# A nanobody against coenzyme PQQ synthesis protein D

The target was coenzyme PQQ synthesis protein D from unclassified Chloroflexota.

Target sequence: MQLSDTPRRAHSVVSRLLDGEAVLVHPAQGKVRVLNSVGARIWELVDGQRSIEEIARLIAQEYEVGLSQAEADALAFCLDLSGRGLLD

Starting nanobody, numbered sequentially along the chain: QVQLVESGGGLVRTGGSLRLSCAASGSIDSASDTKWYRQAPGLQREWIATIVGFFATDYASSVEGRFTGSRENEETVYLYLNNLEPEDTAVYYCEVSQWGSSKSYWGQGTQVTVSS

Here is the predicted structure of the unmutated complex.
């Protein structure tokens, strides 16, 4: 998975926004994933039309964190989402 | 090279709350997951939560809504245990695994005891 990739939320994932956080239900498992406000924002931006690099730039700007850290975090987050079947 | 210390366990009455912590000493040079397990006497160790980086926590359905995980920084995570019941009595362990590595590190555990 690379900064140039344009990941998309899996159509099968059920998610709900609650007070700025997102609750994702794994369709095939007895697990619940809760994303904090930053994670929920990244999840919203993962729509198949934005690169991970662009998502990281937006996160760095919106949350006033360093770009290198935002890139590392966005890559790691998307890689984990992919490994869990949460991205198409 | 990484050592983990759990703390925050203790005795609490039914309905009470505790905050457990898992603190790493040493350098973590990549993204990591911190997993929480518990083991009650005579039972198998049970996975209960995984703090995934800075943005996500996975919960077993048995604890969702009562337990909350959070990450303070790269070295320290918390697990807030709320509305505790006697069946939550167990030794709670954390495990840290670095992404892209087969190595994982375990703490020695912290005892949580819930009295009626």
């Amino acid at each position: 998975m690379q900064l140039s990739d344009t990941p998309r939320r899996a159509h099968s994932v059920v998610s709900r926004l609650l007070d700025g956080e997102a609750v994702l239900v794994h369709p095939a498992q007895g697990k619940v994933r809760v994303l904090n406000s930053v994670g929920a924002r990244i999840w919203e931006l993962v729509d198949g039309q934005r690169s991970i690099e662009e998502i990281a730039r937006l996160i760095a700007q919106e949350y006033e964190v360093g770009l290198s850290q935002a890139e590392a975090d966005a890559l790691a987050f998307c890689l984990d989402l992919s490994g869990r079947g949460l991205l198409d | 090279q990484v050592q983990l210390v759990e703390s925050g366990g203790g005795l609490v009455r039914t309905g009470g709350s505790l905050r457990l912590s898992c603190a790493a000493s040493g350098s973590i040079d990549s993204a990591s997951d911190t997993k929480w397990y518990r083991q009650a006497p005579g039972l198998q160790r049970e996975w209960i939560a995984t703090i995934v980086g800075f943005f996500a926590t996975d919960y077993a359905s048995s604890v969702e809504g009562r337990f909350t995980g959070s990450r303070e920084n790269e070295e320290t995570v918390y697990l807030y245990l709320n509305n505790l019941e006697p069946e939550d009595t167990a030794v709670y362990y954390c495990e840290v695994s670095q992404w892209g590595s087969s190595k994982s590190y375990w703490g020695q555990g912290t005892q949580v005891t819930v009295s009626s």

All structures and outcomes below came from a structure prediction model rather than from measurement, and real binding may differ.

## The CDR1 and CDR3 loops

The first mutant combined A31H in CDR1 with W99Y in CDR3 and was more likely to bind, by the model. Neither Ala31 nor Trp99 had kept steady contact with the target, whereas His31 rested against target Ala76 and Tyr99 against target Leu79. Both loops now reached the same helix, which probably helped, although their contributions could not be separated. This mutant became the parent, the design on which further changes were made.

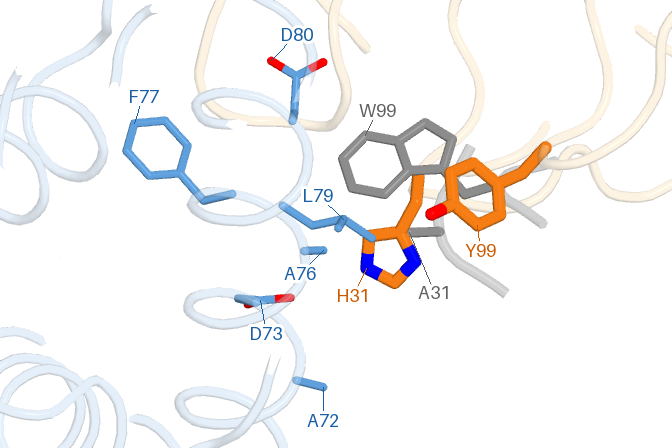
A31H and W99Y near target Ala76 and Leu79, with old side chains in gray, new ones in orange and target residues in blue. The close-ups each come from a single predicted structure, whose polar contacts are dashed; the text follows the consensus of the predictions, so the two can differ.

## CDR2 along the target strand

Y59D brought a large predicted loss. In the parent, Tyr59 made a backbone hydrogen bond with target Val32 and laid its ring against target Val34. The mutant could not be placed reliably on the target. Aspartate is costly to strip of water and forms strands poorly, so it may have been ill suited to this nonpolar stretch.

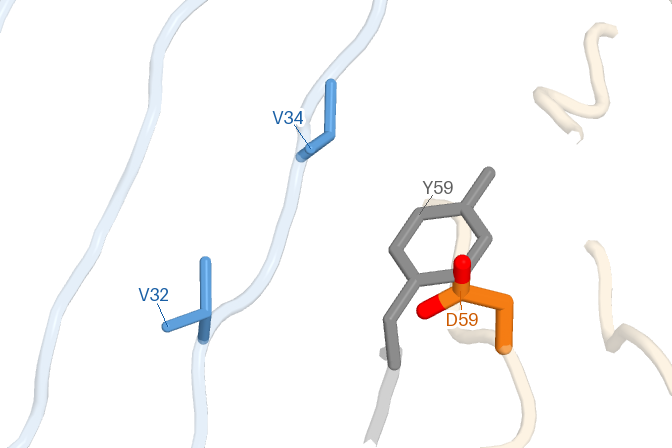
Y59D beside target Val32 and Val34.

Together, V52F and F54Y made the nanobody far less likely to bind, by the model. Val52 had sat against target Asp80, and the backbone of Phe54 had hydrogen-bonded to target Asn36. No dependable complex emerged with the larger side chains. Crowding by a ring at position 52 was plausible, but neither change was tested alone.

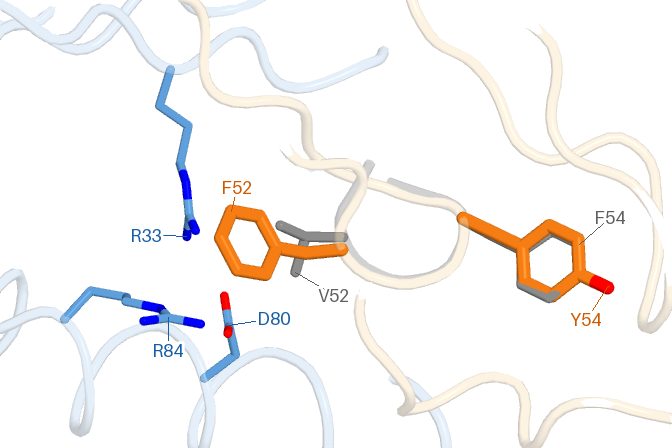
V52F and F54Y with target Arg33, Asp80 and Arg84.

A56S gave a predicted loss. Ala56 had touched target Arg33, and serine kept that contact while also reaching target Leu35. Added contact was therefore no guarantee of improvement. The hydroxyl may have been partly buried without a hydrogen-bond partner to replace water.

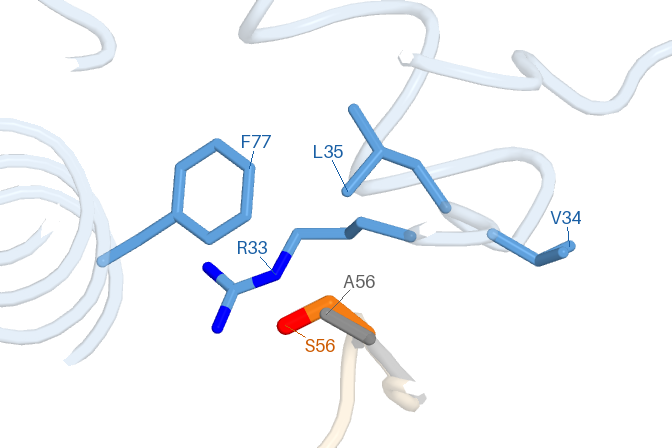
A56S among target Arg33, Val34, Leu35 and Phe77.

Y59I left the prediction essentially unchanged. Isoleucine preserved the backbone bond to target Val32 but gave up tyrosine's contact with target Val34. Elsewhere, binder Asp58 met target Lys31, and binder Ser61 hydrogen-bonded to the backbones of target Gly30 and Lys31, perhaps in compensation. A nonpolar, strand-favoring residue could apparently stand in for the ring, but the parent kept Tyr59.

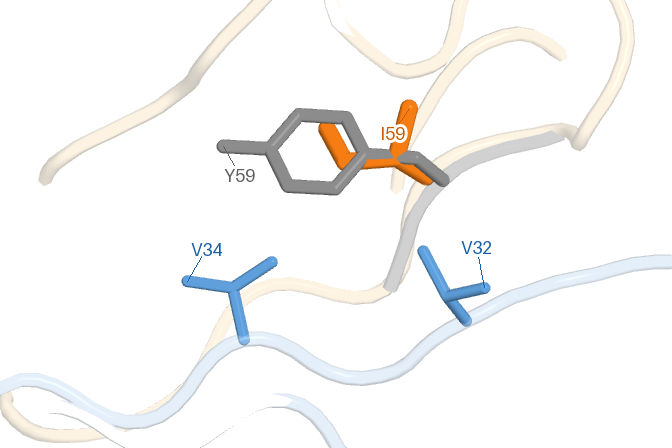
Y59I next to target Val32 and Val34.

A large predicted loss followed when F54V was paired with A56D. The parent's Phe54 had bonded through its backbone to target Asn36, and its Ala56 had lain against target Arg33, but the mutant's position was uncertain. Aspartate beside an arginine might look attractive, yet the serine result suggested that position 56 tolerated polar groups poorly. This pair alone could not establish the cause.

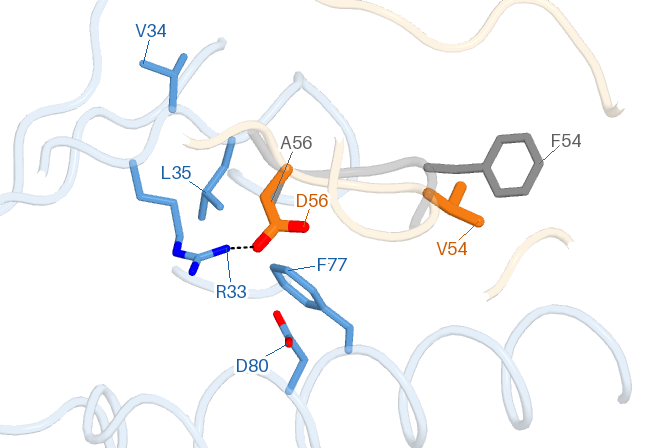
F54V and A56D with target Arg33, Leu35, Phe77 and Asp80.

## CDR2 at the pocket between the target helices

With F55M and D58I, binding became far less likely, by the model. Phe55 had occupied a pocket lined by target Val38, Gly39, Ile42, Asp73 and Phe77, while Asp58 had formed a salt bridge with target Arg33. The model found no convincing arrangement for the mutant, which had both altered the pocket residue and removed a charge pair.

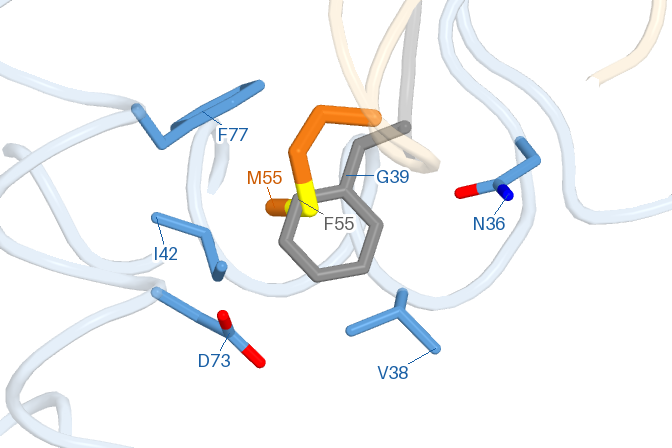
F55M laid onto the parent's pose, near target Val38, Ile42 and Phe77.

F55M alone produced a predicted gain and was carried forward. Methionine kept the backbone hydrogen bond to target Asn36 and touched the same residues as phenylalanine, while binder Val52 eased away from target Asp80. These contacts did not explain the gain, though a flexible nonpolar chain may have fitted more comfortably than a rigid ring. The result also pointed to D58I as the damaging change in the previous mutant.

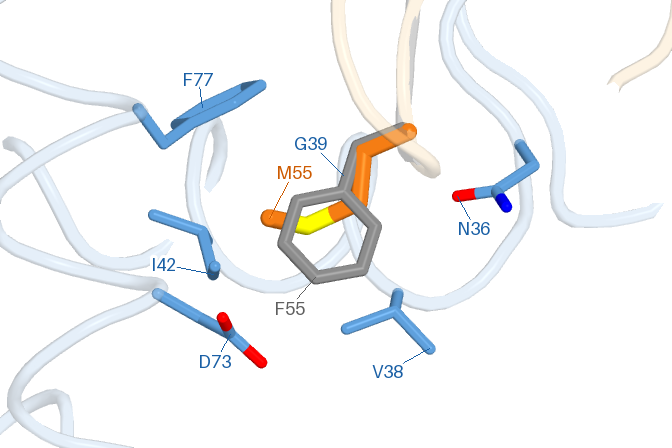
F55M among target Asn36, Val38, Gly39, Ile42, Asp73 and Phe77.

On this new parent, V52T with D58Q caused a large predicted loss. Val52 had only grazed the target, whereas Asp58 had formed salt bridges with target Arg33 and Arg84. The mutant had no well-defined placement. Glutamine can hydrogen-bond but carries no charge, so the result fitted a need for an acid at position 58, without excluding an effect of threonine.

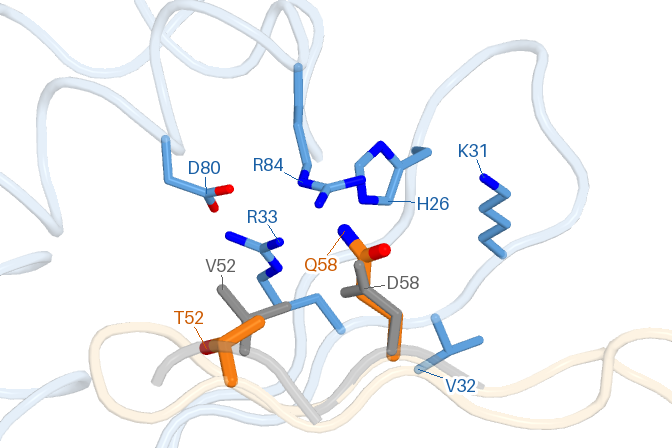
V52T and D58Q laid onto the parent's pose, with target Arg33, Asp80 and Arg84.

The mutant carrying M55L and Y59I was less likely to bind, by the model. Both positions kept their backbone bonds, but leucine lacked methionine's packing against target Asn36, Ile42 and Asp73, and isoleucine missed target Val34. A new hydrogen bond from binder Ser61 to the backbone of target Lys31 apparently did not offset thinner packing at both sites.

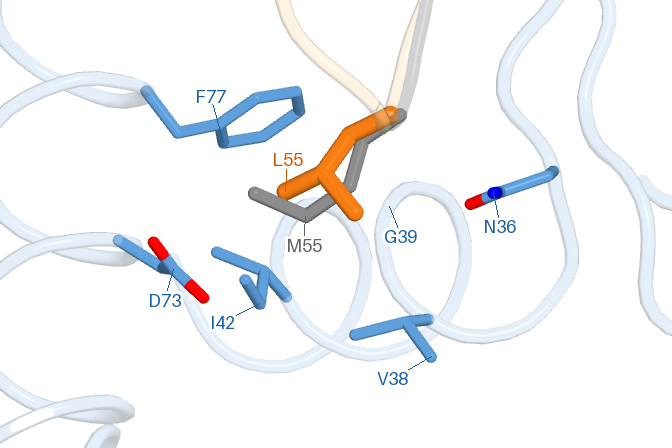
M55L with target Val38, Ile42, Asp73 and Phe77.

Combining M55W with Y59P led to a predicted loss. Tryptophan retained the backbone bond to target Asn36 but lay against target Ala76 and Phe77, leaving Val38, Gly39 and Ile42, as though too bulky for the pocket. Proline, which has no amide hydrogen to donate, touched target Val32 but lost the backbone bond to it. Binder Trp47 also parted from target Lys31. Either change could have been responsible.

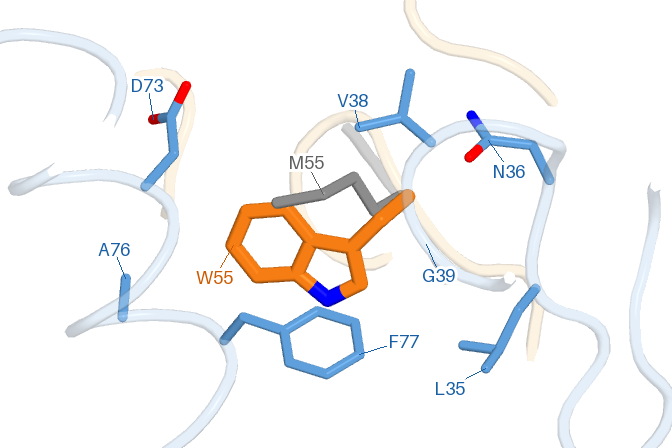
M55W near target Val38, Gly39, Ala76 and Phe77.

For F54Q with M55A, the predicted loss was large. Both parent residues had made backbone hydrogen bonds to target Asn36, and Met55 had filled the pocket. The model could not settle on a complex for the mutant. Alanine's methyl group would probably have left the pocket mostly empty, although glutamine's share remained unknown.

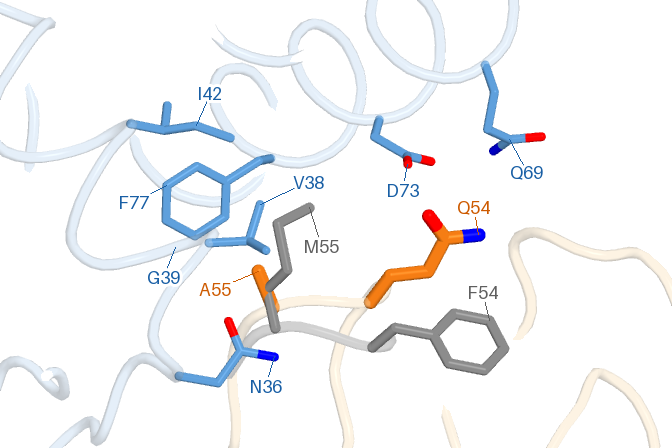
F54Q and M55A with target Asn36, Ile42, Gln69, Asp73 and Phe77.

F54V and the CDR3 change Q98I yielded a predicted gain, and both passed into the parent. Val54 made the same backbone bond to target Asn36 as phenylalanine, and position 98 had no lasting target contact before or after. The differences lay elsewhere: binder Val52 returned to target Asp80, binder Tyr99 met target Ala76, and Met55 stopped packing against target Asn36. The benefit may have been an indirect adjustment of the loops and could not be assigned to either change. Valine's acceptability here cast further suspicion on A56D in the earlier pair.

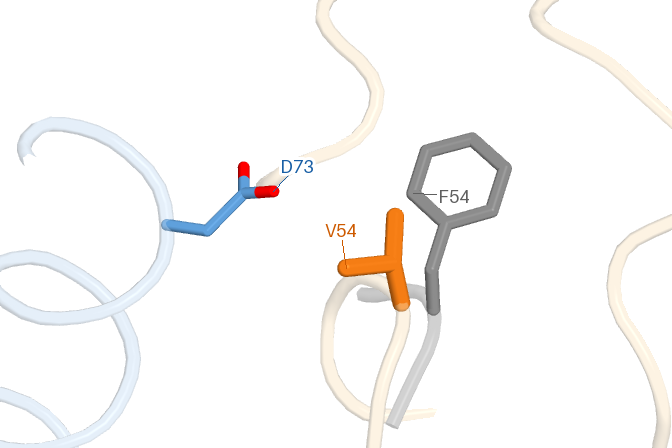
F54V near target Asp73.

V54G with M55L was far less likely to bind, by the model. The backbone bonds to target Asn36 survived, but of methionine's pocket partners leucine reached only target Val38 and Phe77. Binder Ser61 also lost a hydrogen bond to the backbone of target Gly30. Glycine allows the backbone much more freedom and may have loosened the loop that presented residue 55.

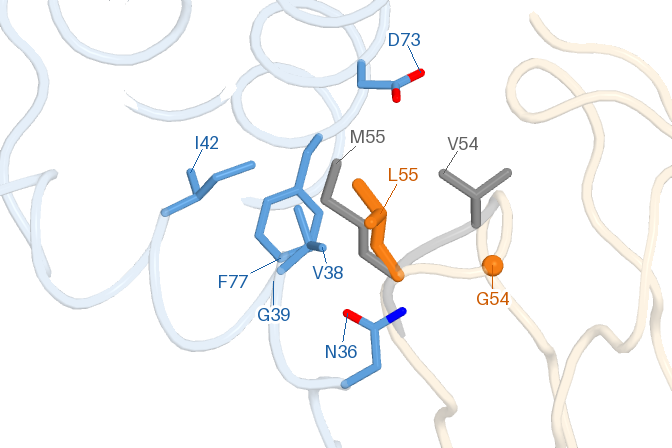
V54G and M55L with target Asn36, Val38, Ile42 and Phe77.

## The charged contacts, strand and pocket

D33N and T57E together resulted in a large predicted loss. Binder Asp33 had formed a salt bridge with target Arg84 while lying near the like-charged target Asp80, and binder Thr57 had paired its backbone with target Val34. No trustworthy complex was obtained. Asparagine would have removed the attraction along with the repulsion, and glutamate would have put a charge beside a nonpolar residue, so either could have mattered.

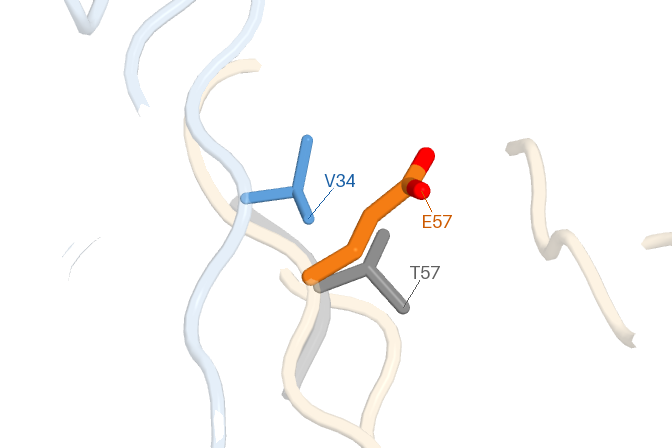
T57E laid onto the parent's pose beside target Val34.

M55L by itself made no appreciable difference to the prediction, and the parent kept methionine. Leucine held the backbone bond to target Asn36 and touched target Val38, Gly39 and Phe77, though not Ile42 or Asp73. Full coverage of the pocket was evidently not essential. This implicated V54G, alone or in concert with leucine, in the large loss from that pair. M55L and Y59I had now each been neutral singly but unfavorable together, albeit on different parents, a warning against assuming that tolerated changes combine safely.

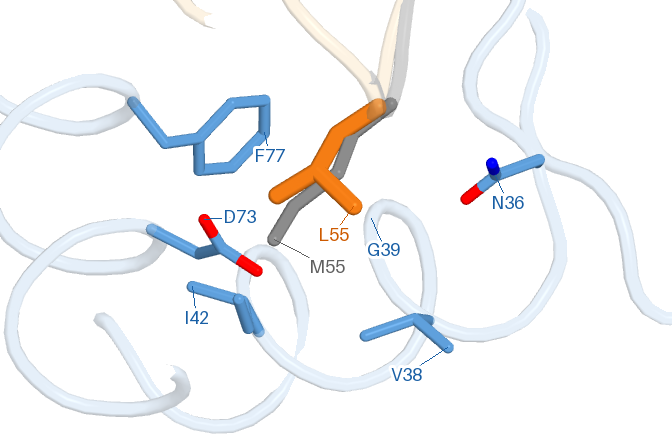
M55L among target Val38, Gly39, Ile42, Asp73 and Phe77.

Introducing M55Y and D58Y made binding far less likely, by the model. The parent's Met55 had occupied the pocket and its Asp58 had paired with target Arg33, but the mutant could not be positioned with any certainty. A hydroxyl-bearing ring in a largely nonpolar pocket and the removal of the acid were both plausible causes.

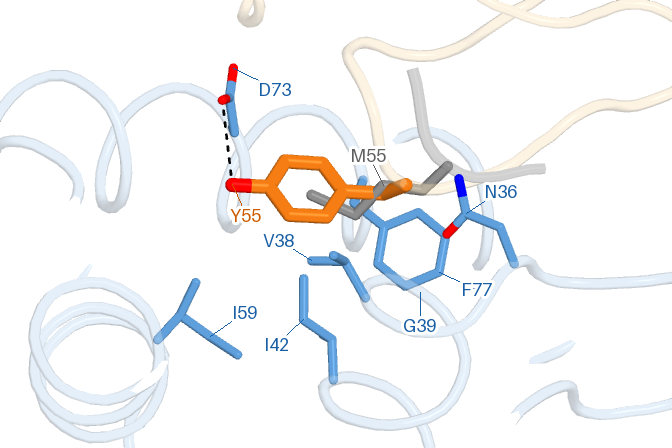
M55Y near target Val38, Ile42, Asp73 and Phe77.

D33G with Y59G showed a large predicted loss. The changes removed the side chains that had bridged to target Arg84 and covered target Val34, and no clear binding mode remained. Glycine may also have made the binder's backbone less orderly at either site, but these effects were not separated.

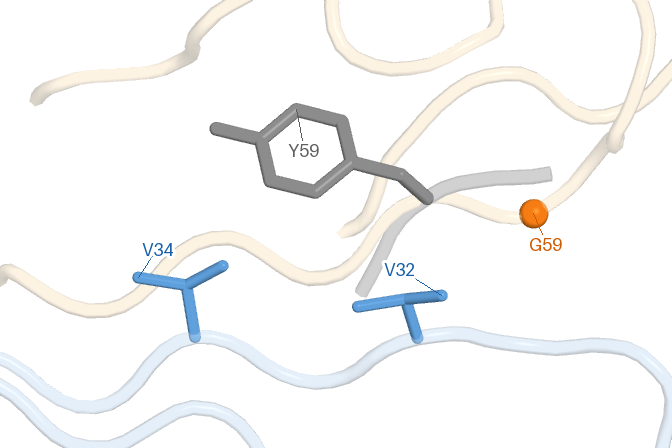
Y59G laid onto the parent's pose beside target Val32 and Val34.

The single change M55R left the nanobody far less likely to bind, by the model. Methionine had nestled among target Val38, Ile42 and Phe77, whereas the arginine mutant had no reliable placement. Both side chains are long and flexible, so the likely obstacle was burying arginine's bulky charged tip, even with target Asp73 nearby.

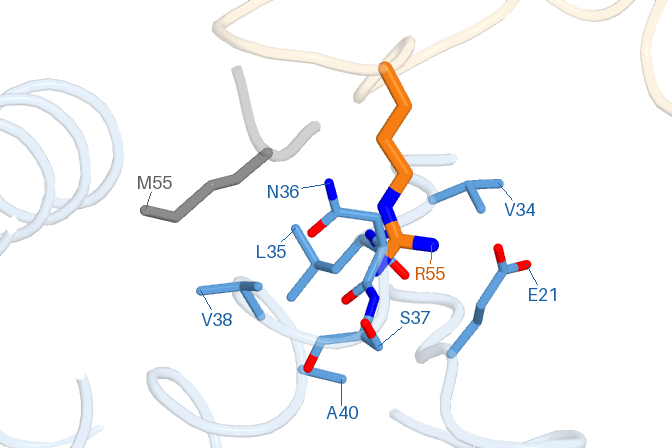
M55R laid onto the parent's pose, with target Glu21, Leu35, Asn36 and Val38.

## The whole interface

The best design carried A31H, F54V, F55M, Q98I and W99Y. By the model, it was far more likely to bind than the starting nanobody, and its interface was predicted with confidence.

Final sequence: QVQLVESGGGLVRTGGSLRLSCAASGSIDSHSDTKWYRQAPGLQREWIATIVGVMATDYASSVEGRFTGSRENEETVYLYLNNLEPEDTAVYYCEVSIYGSSKSYWGQGTQVTVSS

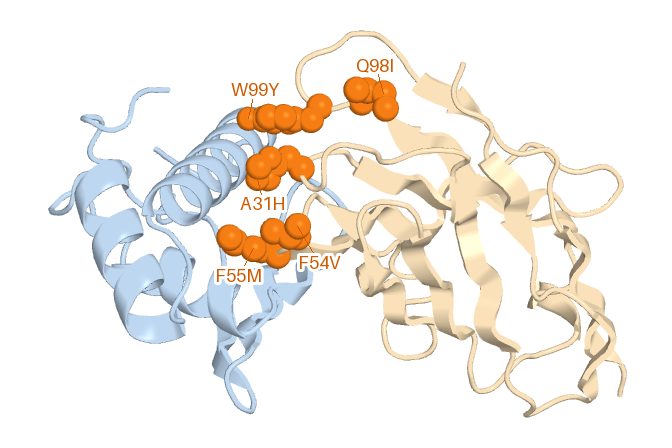
The final complex, with the target in pale blue, the binder in pale orange and side chains that differ from the start as orange spheres.

The predictions favored a binder whose CDR2 ran along the target strand, with the backbones of Met55, Thr57 and Tyr59 bonded to target Asn36, Val34 and Val32, respectively. Binder position 55 called for a medium-sized nonpolar side chain: methionine improved on phenylalanine, and leucine alone did about as well as methionine. Nearby, the model favored alanine over serine at 56, accepted tyrosine or isoleucine at 59, and gave its best result with valine at 52 and 54.

Around this core, binder Asp58 and Asp33 paired with target Arg33 and Arg84. Every mutant lacking either acid suffered a large predicted loss, with the clearer evidence at 58. On the target helix, binder His31 lay against Ala72 and Ala76 and hydrogen-bonded to Asp73, while binder Tyr99 also touched Ala76. These two binder residues were favored as a pair.

The predictions argued against arginine at binder position 55, aspartate at 59, polar groups at 56 and glycine at 54. Less certainly, because they appeared only in combinations, they also disfavored alanine, tryptophan or tyrosine at 55, phenylalanine at 52, glutamate at 57, and proline or glycine at 59.